# Fitting a minibinder to a Thiothrix DUF4258 protein

Let's begin with an arginine that sits on a helix of our target, surrounded by acidic side chains from the binder. The target is a DUF4258 domain-containing protein from Thiothrix, and the binder has 79 residues.

Here is the target: MTPHQAKAILNDLASDGQRVFFTRHAEQRMVEREITRMQVLRCLQVGSFEEEPAKDARGNWAMRLRMFTAGEYIRVALAIDEDQHGNLAVIITVI

And here is the starting design: SQREYAERFTRSIFGSLFRAASPGERERLKRLARERDKAGLAELLKKVGERSPDDLAALLAAFLDEADLDEAIEFFAEQ

In silico complex, binder last:
């Protein structure tokens, strides 16, 4: 998976967010950092790769995006996976 | 459900950490989980994560909170 292919998938998933899943850990980090779902979805669409897509030992495409907002960077670590309904994203944490 | 999927994904990360651990570390992880020793579990998972080639697992292991440790206890006690 290339960075261009990943951004195309992420832009599609972030348009409505129904196929963007958040781990409990990611949700807790969002509370601690005061980062909203909207900011995470925007980071998927307009963020730059800090770590480009790489296939991990679990068979998922792992990556990390960053976006400058409100005077600081937020970073989103995620995996792209696929099920019977298509592509989905799992937000593992925000930094 | 989305929640169930996200939970299975988190467990797969703990699995990745377990596979990255040495045989001795795997036995310690199981013992610490069965004893519900959160501090010991957190310390050992952080050490294992620092050596893990799985970037997402390494990140999670570095930032585990109390609820993550509850989930880790359940996972590693089953191993």
């Amino acid at each position: 998976m290339t960075p261009h292919q990943a951004k195309a998938i992420l832009n599609d998933l972030a348009s409505d967010g129904q196929r963007v899943f958040f781990t409990r850990h990611a949700e807790q980090r969002m509370v601690e950092r005061e980062i909203t779902r909207m900011q995470v979805l925007r980071c998927l669409q307009v963020g730059s790769f800090e770590e480009e897509p790489a296939k991990d030992a679990r068979g998922n495409w792992a990556m990390r995006l960053r976006m400058f907002t409100a005077g600081e960077y937020i970073r989103v670590a995620l995996a792209i996976d696929e099920d019977q309904h298509g592509n989905l994203a799992v937000i593992i944490t925000v930094i | 459900s989305q929640r169930e999927y996200a939970e299975r994904f988190t467990r797969s990360i703990f699995g990745s950490l377990f596979r990255a651990a040495s045989p001795g570390e795997r036995e310690r992880l199981k013992r610490l989980a069965r004893e519900r020793d959160k501090a010991g579990l957190a310390e050992l998972l952080k050490k294992v994560g620092e050596r893990s080639p799985d970037d997402l697992a390494a990140l999670l292991a570095a930032f585990l909170d109390e609820a993550d440790l509850d989930e880790a206890i359940e996972f590693f006690a089953e191993q």

That arginine is R24, and it pairs with the binder's D65, D68 and E71. Next door, binder helices 1 and 4 lie across the target's strands.

Every structure I describe, and every gain, loss or tie, is computed rather than measured. Each trial mutates the best design so far, which I call the template.

## Trial 1: L60N, A67V, D68G

Judged against the starting template, the predicted effect of L60N, A67V and D68G is a large drop in binding. In helix 5, glycine gives up D68's salt bridge to target R24 and hydrogen bond to H25, while valine adds contact with Q28. Binder residue 60 trades target H25 for I92, and D65 also loses R24. I suspect the lost charge pairing, though the mutations come together.

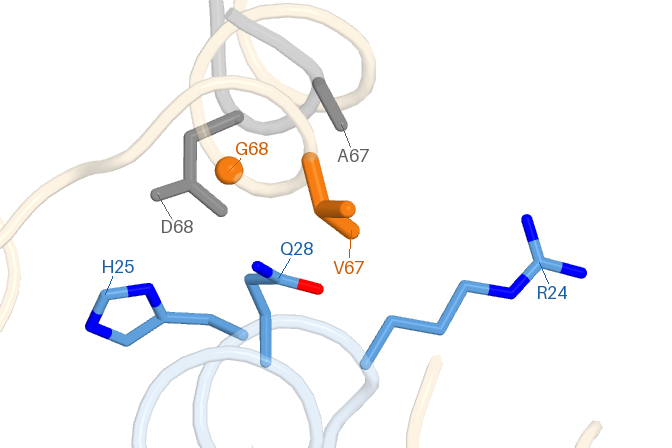
A67V and D68G near target R24, H25 and Q28, with old side chains gray, new ones orange and target residues blue. Each close-up shows one of several predicted models, with close polar atoms joined by dashes; only those that persist from model to model count as bonds in the text.

## Trial 2: T10N, I13E

The template with T10N and I13E, both in helix 1, is predicted to be a far weaker binder. Originally T10 grazes target T23 and I13 rests on target I92. The variant has no reliable placement, but a carboxylate is plausibly a poor neighbour for that isoleucine.

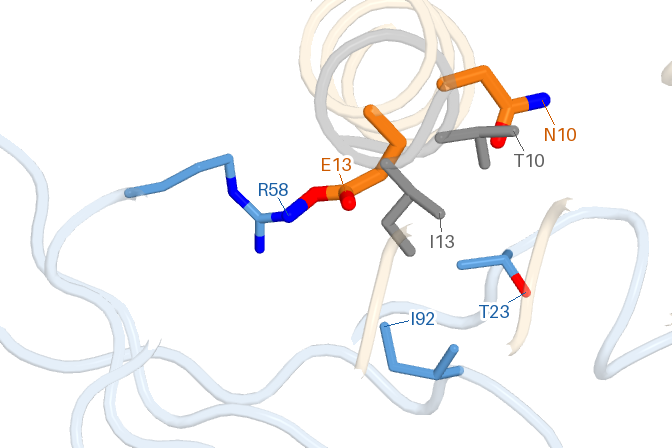
T10N and I13E with target T23, R58 and I92.

## Trial 3: L64Q

With the template as baseline, L64Q sharply lowers predicted affinity. Neither side chain at this loop position keeps steady contact with the target. Elsewhere, binder A6 leaves target T23, while binder S16 and L59 gain R58 and T93. These contacts don't explain so large a loss.

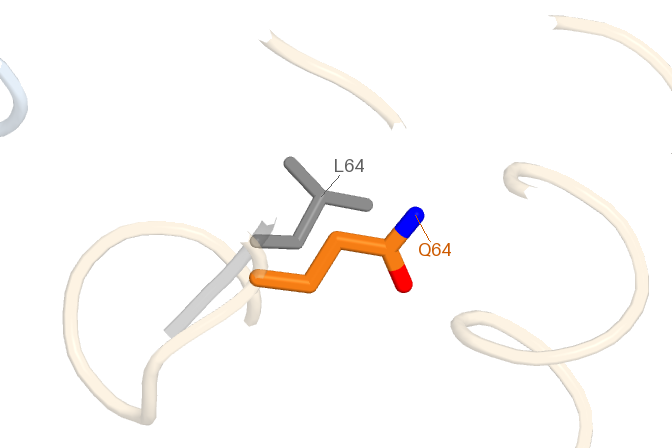
L64Q, with no target residue near enough to draw.

## Trial 4: A6V, S16F, L56V

Per the model, A6V, S16F and L56V probably impair recognition severely. In the template, A6 meets target T23, S16 meets R58, and helix 4's L56 nestles among target A62, A77, L78, A79 and I92. The variant's position is uncertain; valine may underfill that hydrophobic patch, or the larger residues may crowd helix 1.

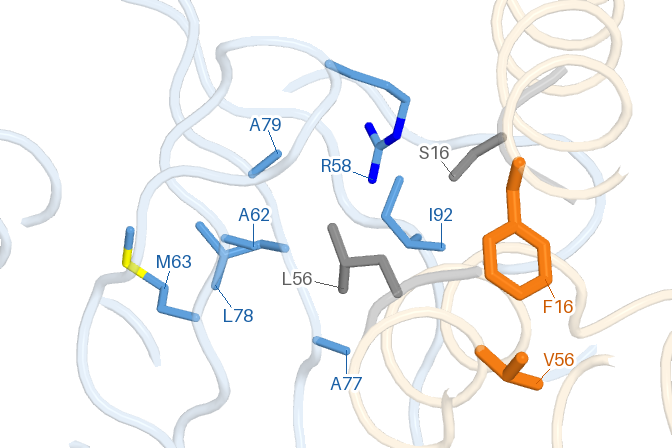
L56V and S16F, overlaid on the template's pose, with target R58, A62, A77, L78, A79 and I92.

## Trial 5: S12D, F63L, D68Q

S12D, F63L and D68Q leave the binder's modelled hold far looser than the template's, with no dependable pose. Before mutation, S12 and F63 only brush target R58 and H25. Glutamine cannot replace D68's charge beside target R24, which may contribute.

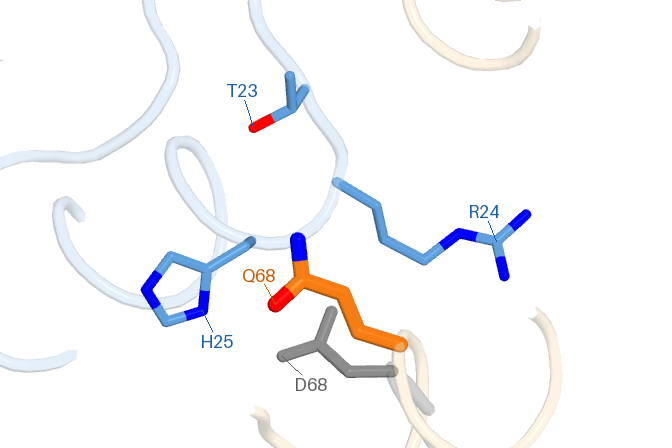
D68Q beside target T23, R24 and H25.

## Trial 6: L59M, A67G, D68N

For L59M, A67G and D68N, the prediction is greatly weakened binding relative to the template. Asparagine keeps the hydrogen bond to target H25 but loses the R24 salt bridge, and glycine loses R24 too. Methionine settles on target A62 and A79, yet the binder shifts, taking its F9 and I13 off I92. New contacts evidently need not repay old ones.

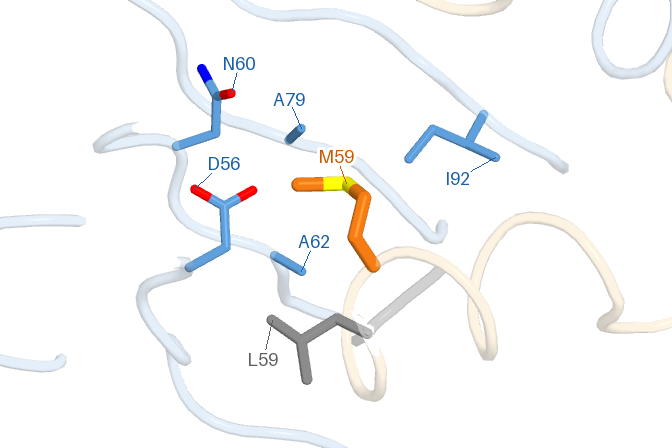
L59M with target A62, A79 and I92, the old binder overlaid on the new pose.

## Trial 7: D54P

The computed effect of D54P, against the template, is a steep reduction in binding. D54, in the loop before helix 4, pairs with target R58 despite lying near the like charge of target D56. Proline removes the charge and constrains the backbone. With no trustworthy pose, either could be responsible.

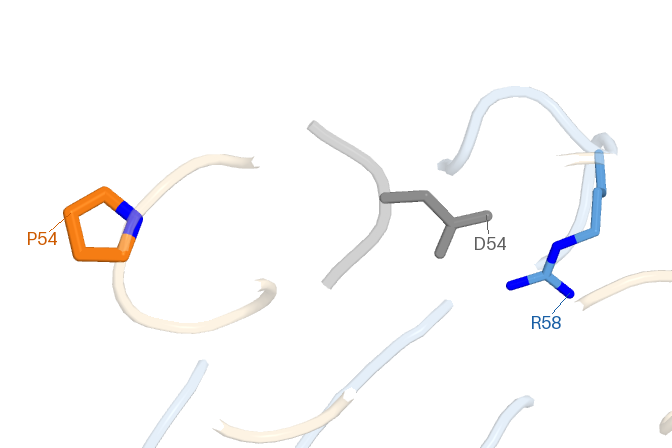
D54P near target R58, overlaid on the template's pose.

## Trial 8: R19K, D54Q

The variant carrying R19K and D54Q is predicted to bind more weakly than the template. Lysine loses R19's faint contact with target R58. Glutamine escapes the repulsion from target D56, but surrenders the R58 salt bridge and merely grazes E51. That bridge seems worth the repulsion.

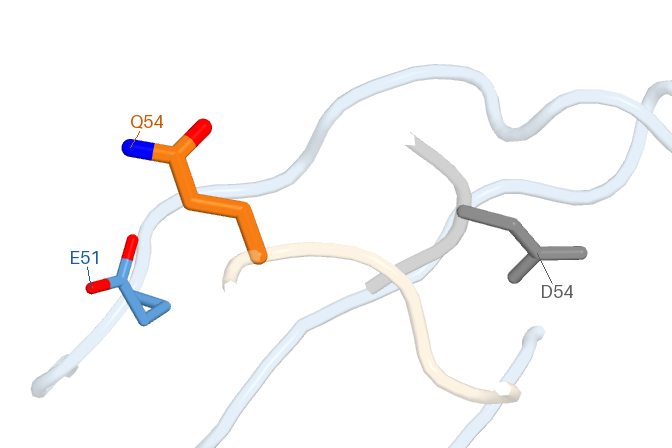
D54Q near target E51, the old binder overlaid on the new pose.

## Trial 9: Q2N, S12A, L56A

Starting from the template, Q2N, S12A and L56A cut predicted affinity heavily. Asparagine keeps target F21 but loses the hydrogen bond to Q18's backbone, and residue 12 still only brushes R58. Alanine hardly reaches the patch L56 filled, and the binder shifts. The emptied patch is my main suspect.

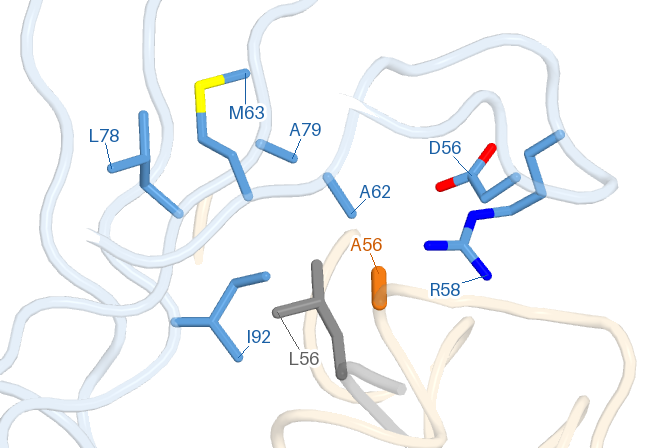
L56A with target D56, R58, A62, L78, A79 and I92.

## Trial 10: L56V, D68P

The model suggests that L56V and D68P badly impair recognition. Valine touches target D56 and A62, abandoning the rest of leucine's patch. Proline stays against target H25, but without D68's hydrogen bond or R24 salt bridge. The pose moves, perhaps because both anchors are disturbed.

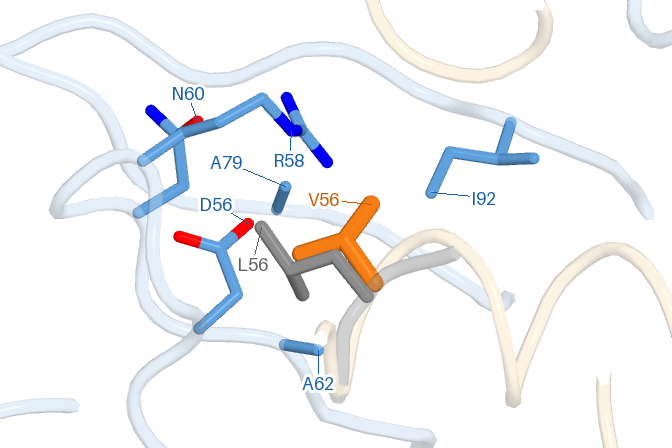
L56V with target D56, A62, A79 and I92, the old binder overlaid on the new pose.

## Trial 11: Q2N, F18Y, D55E

Q2N, F18Y and D55E tighten the predicted hold compared with the template. In helix 4, the longer glutamate keeps the salt bridge to target R64 and now leans on E51, despite their like charges. N2 again keeps F21 without Q18, residue 18 of the binder stays out of contact, and binder S16 gains a hydrogen bond to R58. No mutation can take sole credit; we carry all three into the new template.

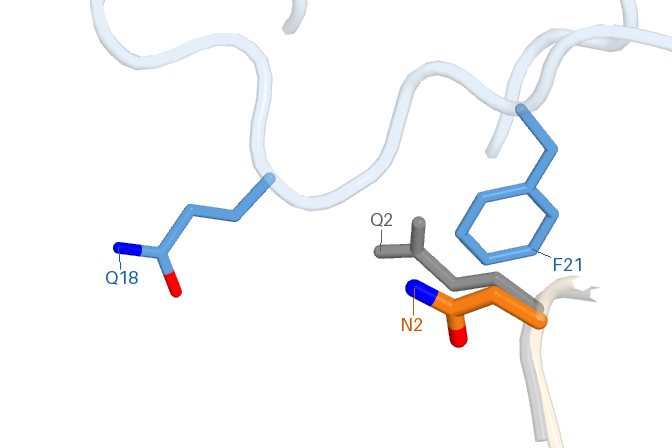
Q2N beside target Q18 and F21.

## Trial 12: F63D

For F63D, the prediction is greatly improved binding relative to the template. This loop phenylalanine only skims target H25. Aspartate sits against H25 and engages R29 through a salt bridge and a backbone hydrogen bond, while binder D65 picks up R29 too. The mutation stands alone, and charge complementarity is the likely reason. This becomes our template.

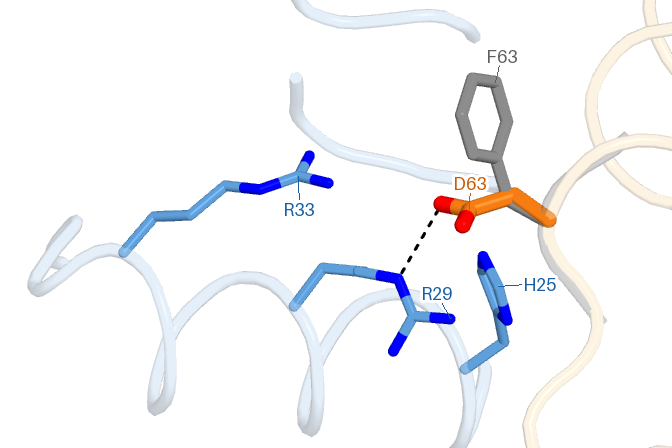
F63D with target H25, R29 and R33.

## Trial 13: L64Q

On this template, the predicted effect of L64Q is a reduction in binding. Both side chains just graze target R29. Binder F9 gains contact with R58, while S16 loses its hydrogen bond there. Again the contacts say little; perhaps leucine supports the binder's own loop.

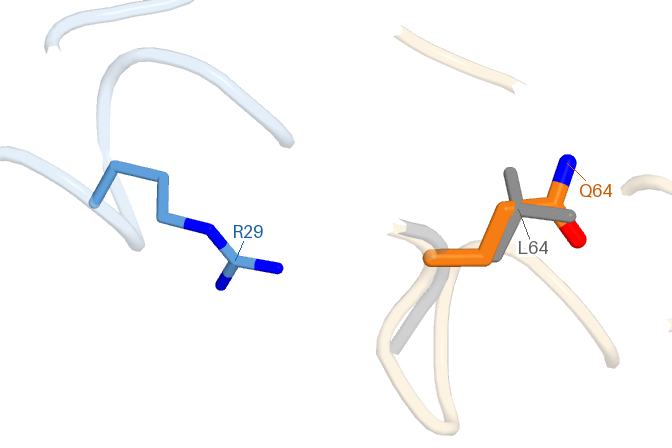
L64Q near target R29.

## Trial 14: F9M, S12A

With F9M and S12A, the template becomes a stronger predicted binder. Methionine keeps target N60 and V90 but releases A79 and I92. Alanine now rests on target R58, as does binder I13, and E7 hydrogen-bonds to R24's backbone. Helix 1 may simply seat better. Both mutations join the template.

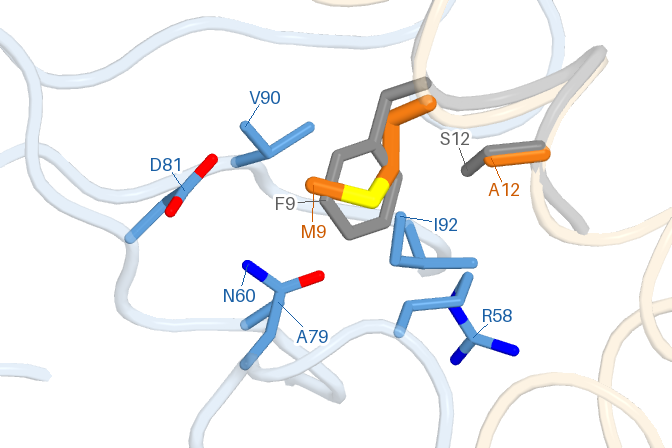
F9M and S12A with target R58, N60, A79, V90 and I92.

## Trial 15: Y5R, E55I, D63F

Relative to the template, Y5R, E55I and D63F lower computed affinity. Arginine keeps target F21 and L88 and pairs with D83, but loses tyrosine's contacts with V90 and D81. Isoleucine and phenylalanine add packing while forfeiting salt bridges to target R64 and R29. Given trial 12, reversing position 63 probably contributes.

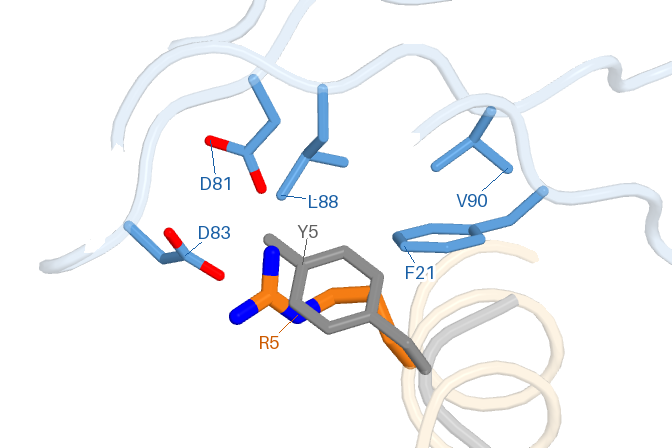
Y5R with target F21, D81, D83, L88 and V90.

## Trial 16: E7D, D63S, D68S

According to the model, E7D, D63S and D68S probably damage recognition severely, and no convincing pose emerges. The serines remove charges that pair with target R29 and R24, a plausible cause. The shorter residue 7 might also miss R24's backbone.

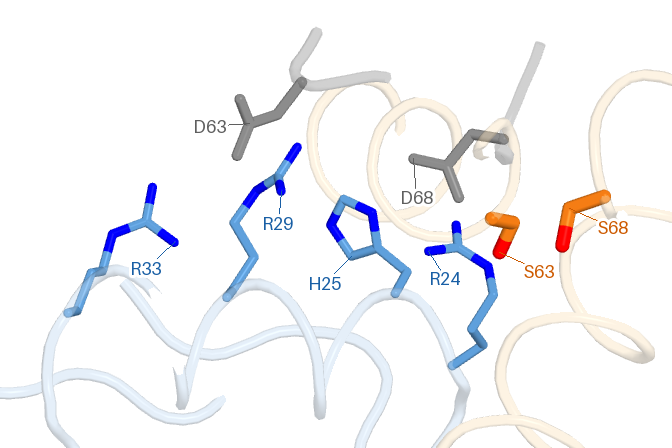
D63S and D68S, overlaid on the template's pose, with target R24, H25, R29 and R33.

## Trial 17: M9K, L56I, D65A

M9K, L56I and D65A leave the predicted grip much looser than the template's. Lysine keeps target V90, hydrogen-bonds to N60 and pairs with D81. But isoleucine loses target A77, L78 and A79, and alanine trades salt bridges to R24 and R29 for contact with Q28. Those losses apparently outweigh the gains.

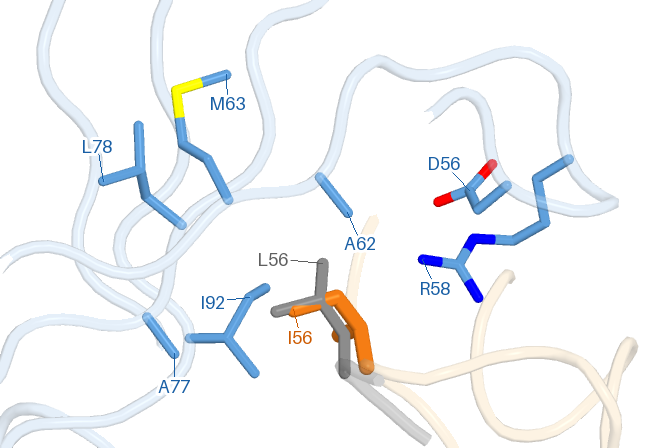
L56I with target A62, A77, L78 and I92.

## Trial 18: D54Y

For D54Y, the model calls binding weakened relative to the template. Tyrosine lies against target D56 and A57 but gives up the R58 salt bridge, and helix 1 loses contacts with R24, N60 and R58. As with proline and glutamine, the missing charge is a reasonable explanation.

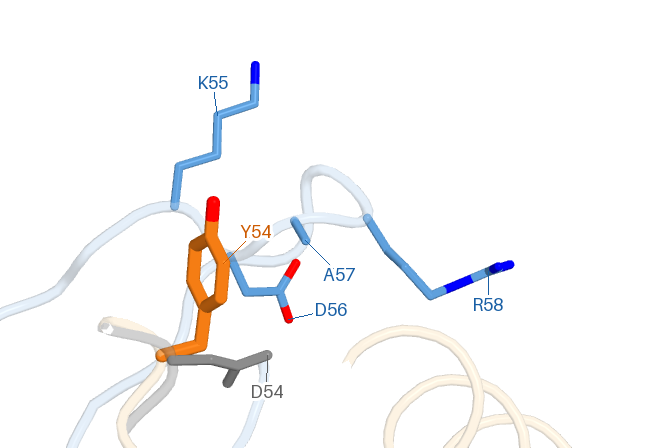
D54Y with target K55, D56, A57 and R58.

## What this target wants

Our best design comes from trial 14 and carries Q2N, F9M, S12A, F18Y, D55E and F63D. It is predicted to bind far better than the start, with a confidently modelled interface.

Here is its sequence: SNREYAERMTRAIFGSLYRAASPGERERLKRLARERDKAGLAELLKKVGERSPDELAALLAADLDEADLDEAIEFFAEQ

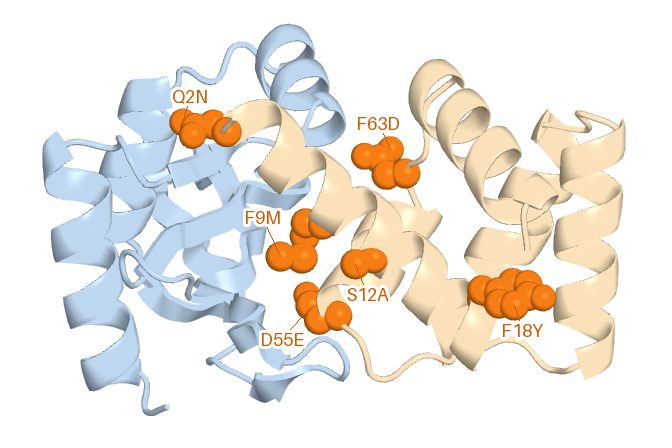
The final complex, with the target pale blue, the binder pale orange and side chains that differ from the start as orange spheres.

So what do the predictions favor? First, acids facing the target's arginines: binder D63 and D65 at R29; D65, D68 and E71 at R24; D54 at R58; and E55 at R64. The evidence is cleanest at 63 and 54, each mutated alone.

Second, they favor hydrophobic side chains over the strands. Binder L56 fills the patch around target A62, A79 and I92, with binder Y5 on F21, L88 and V90, M9 on V90, and I13 on I92. A small A12 suits the spot beside target R58.

Finally, they argue against shrinking L56, swapping it for isoleucine, or neutralizing D68, although those changes always come with other mutations. They also disfavor removing the acid at 54 and putting glutamine at 64, where leucine matters despite hardly meeting the target.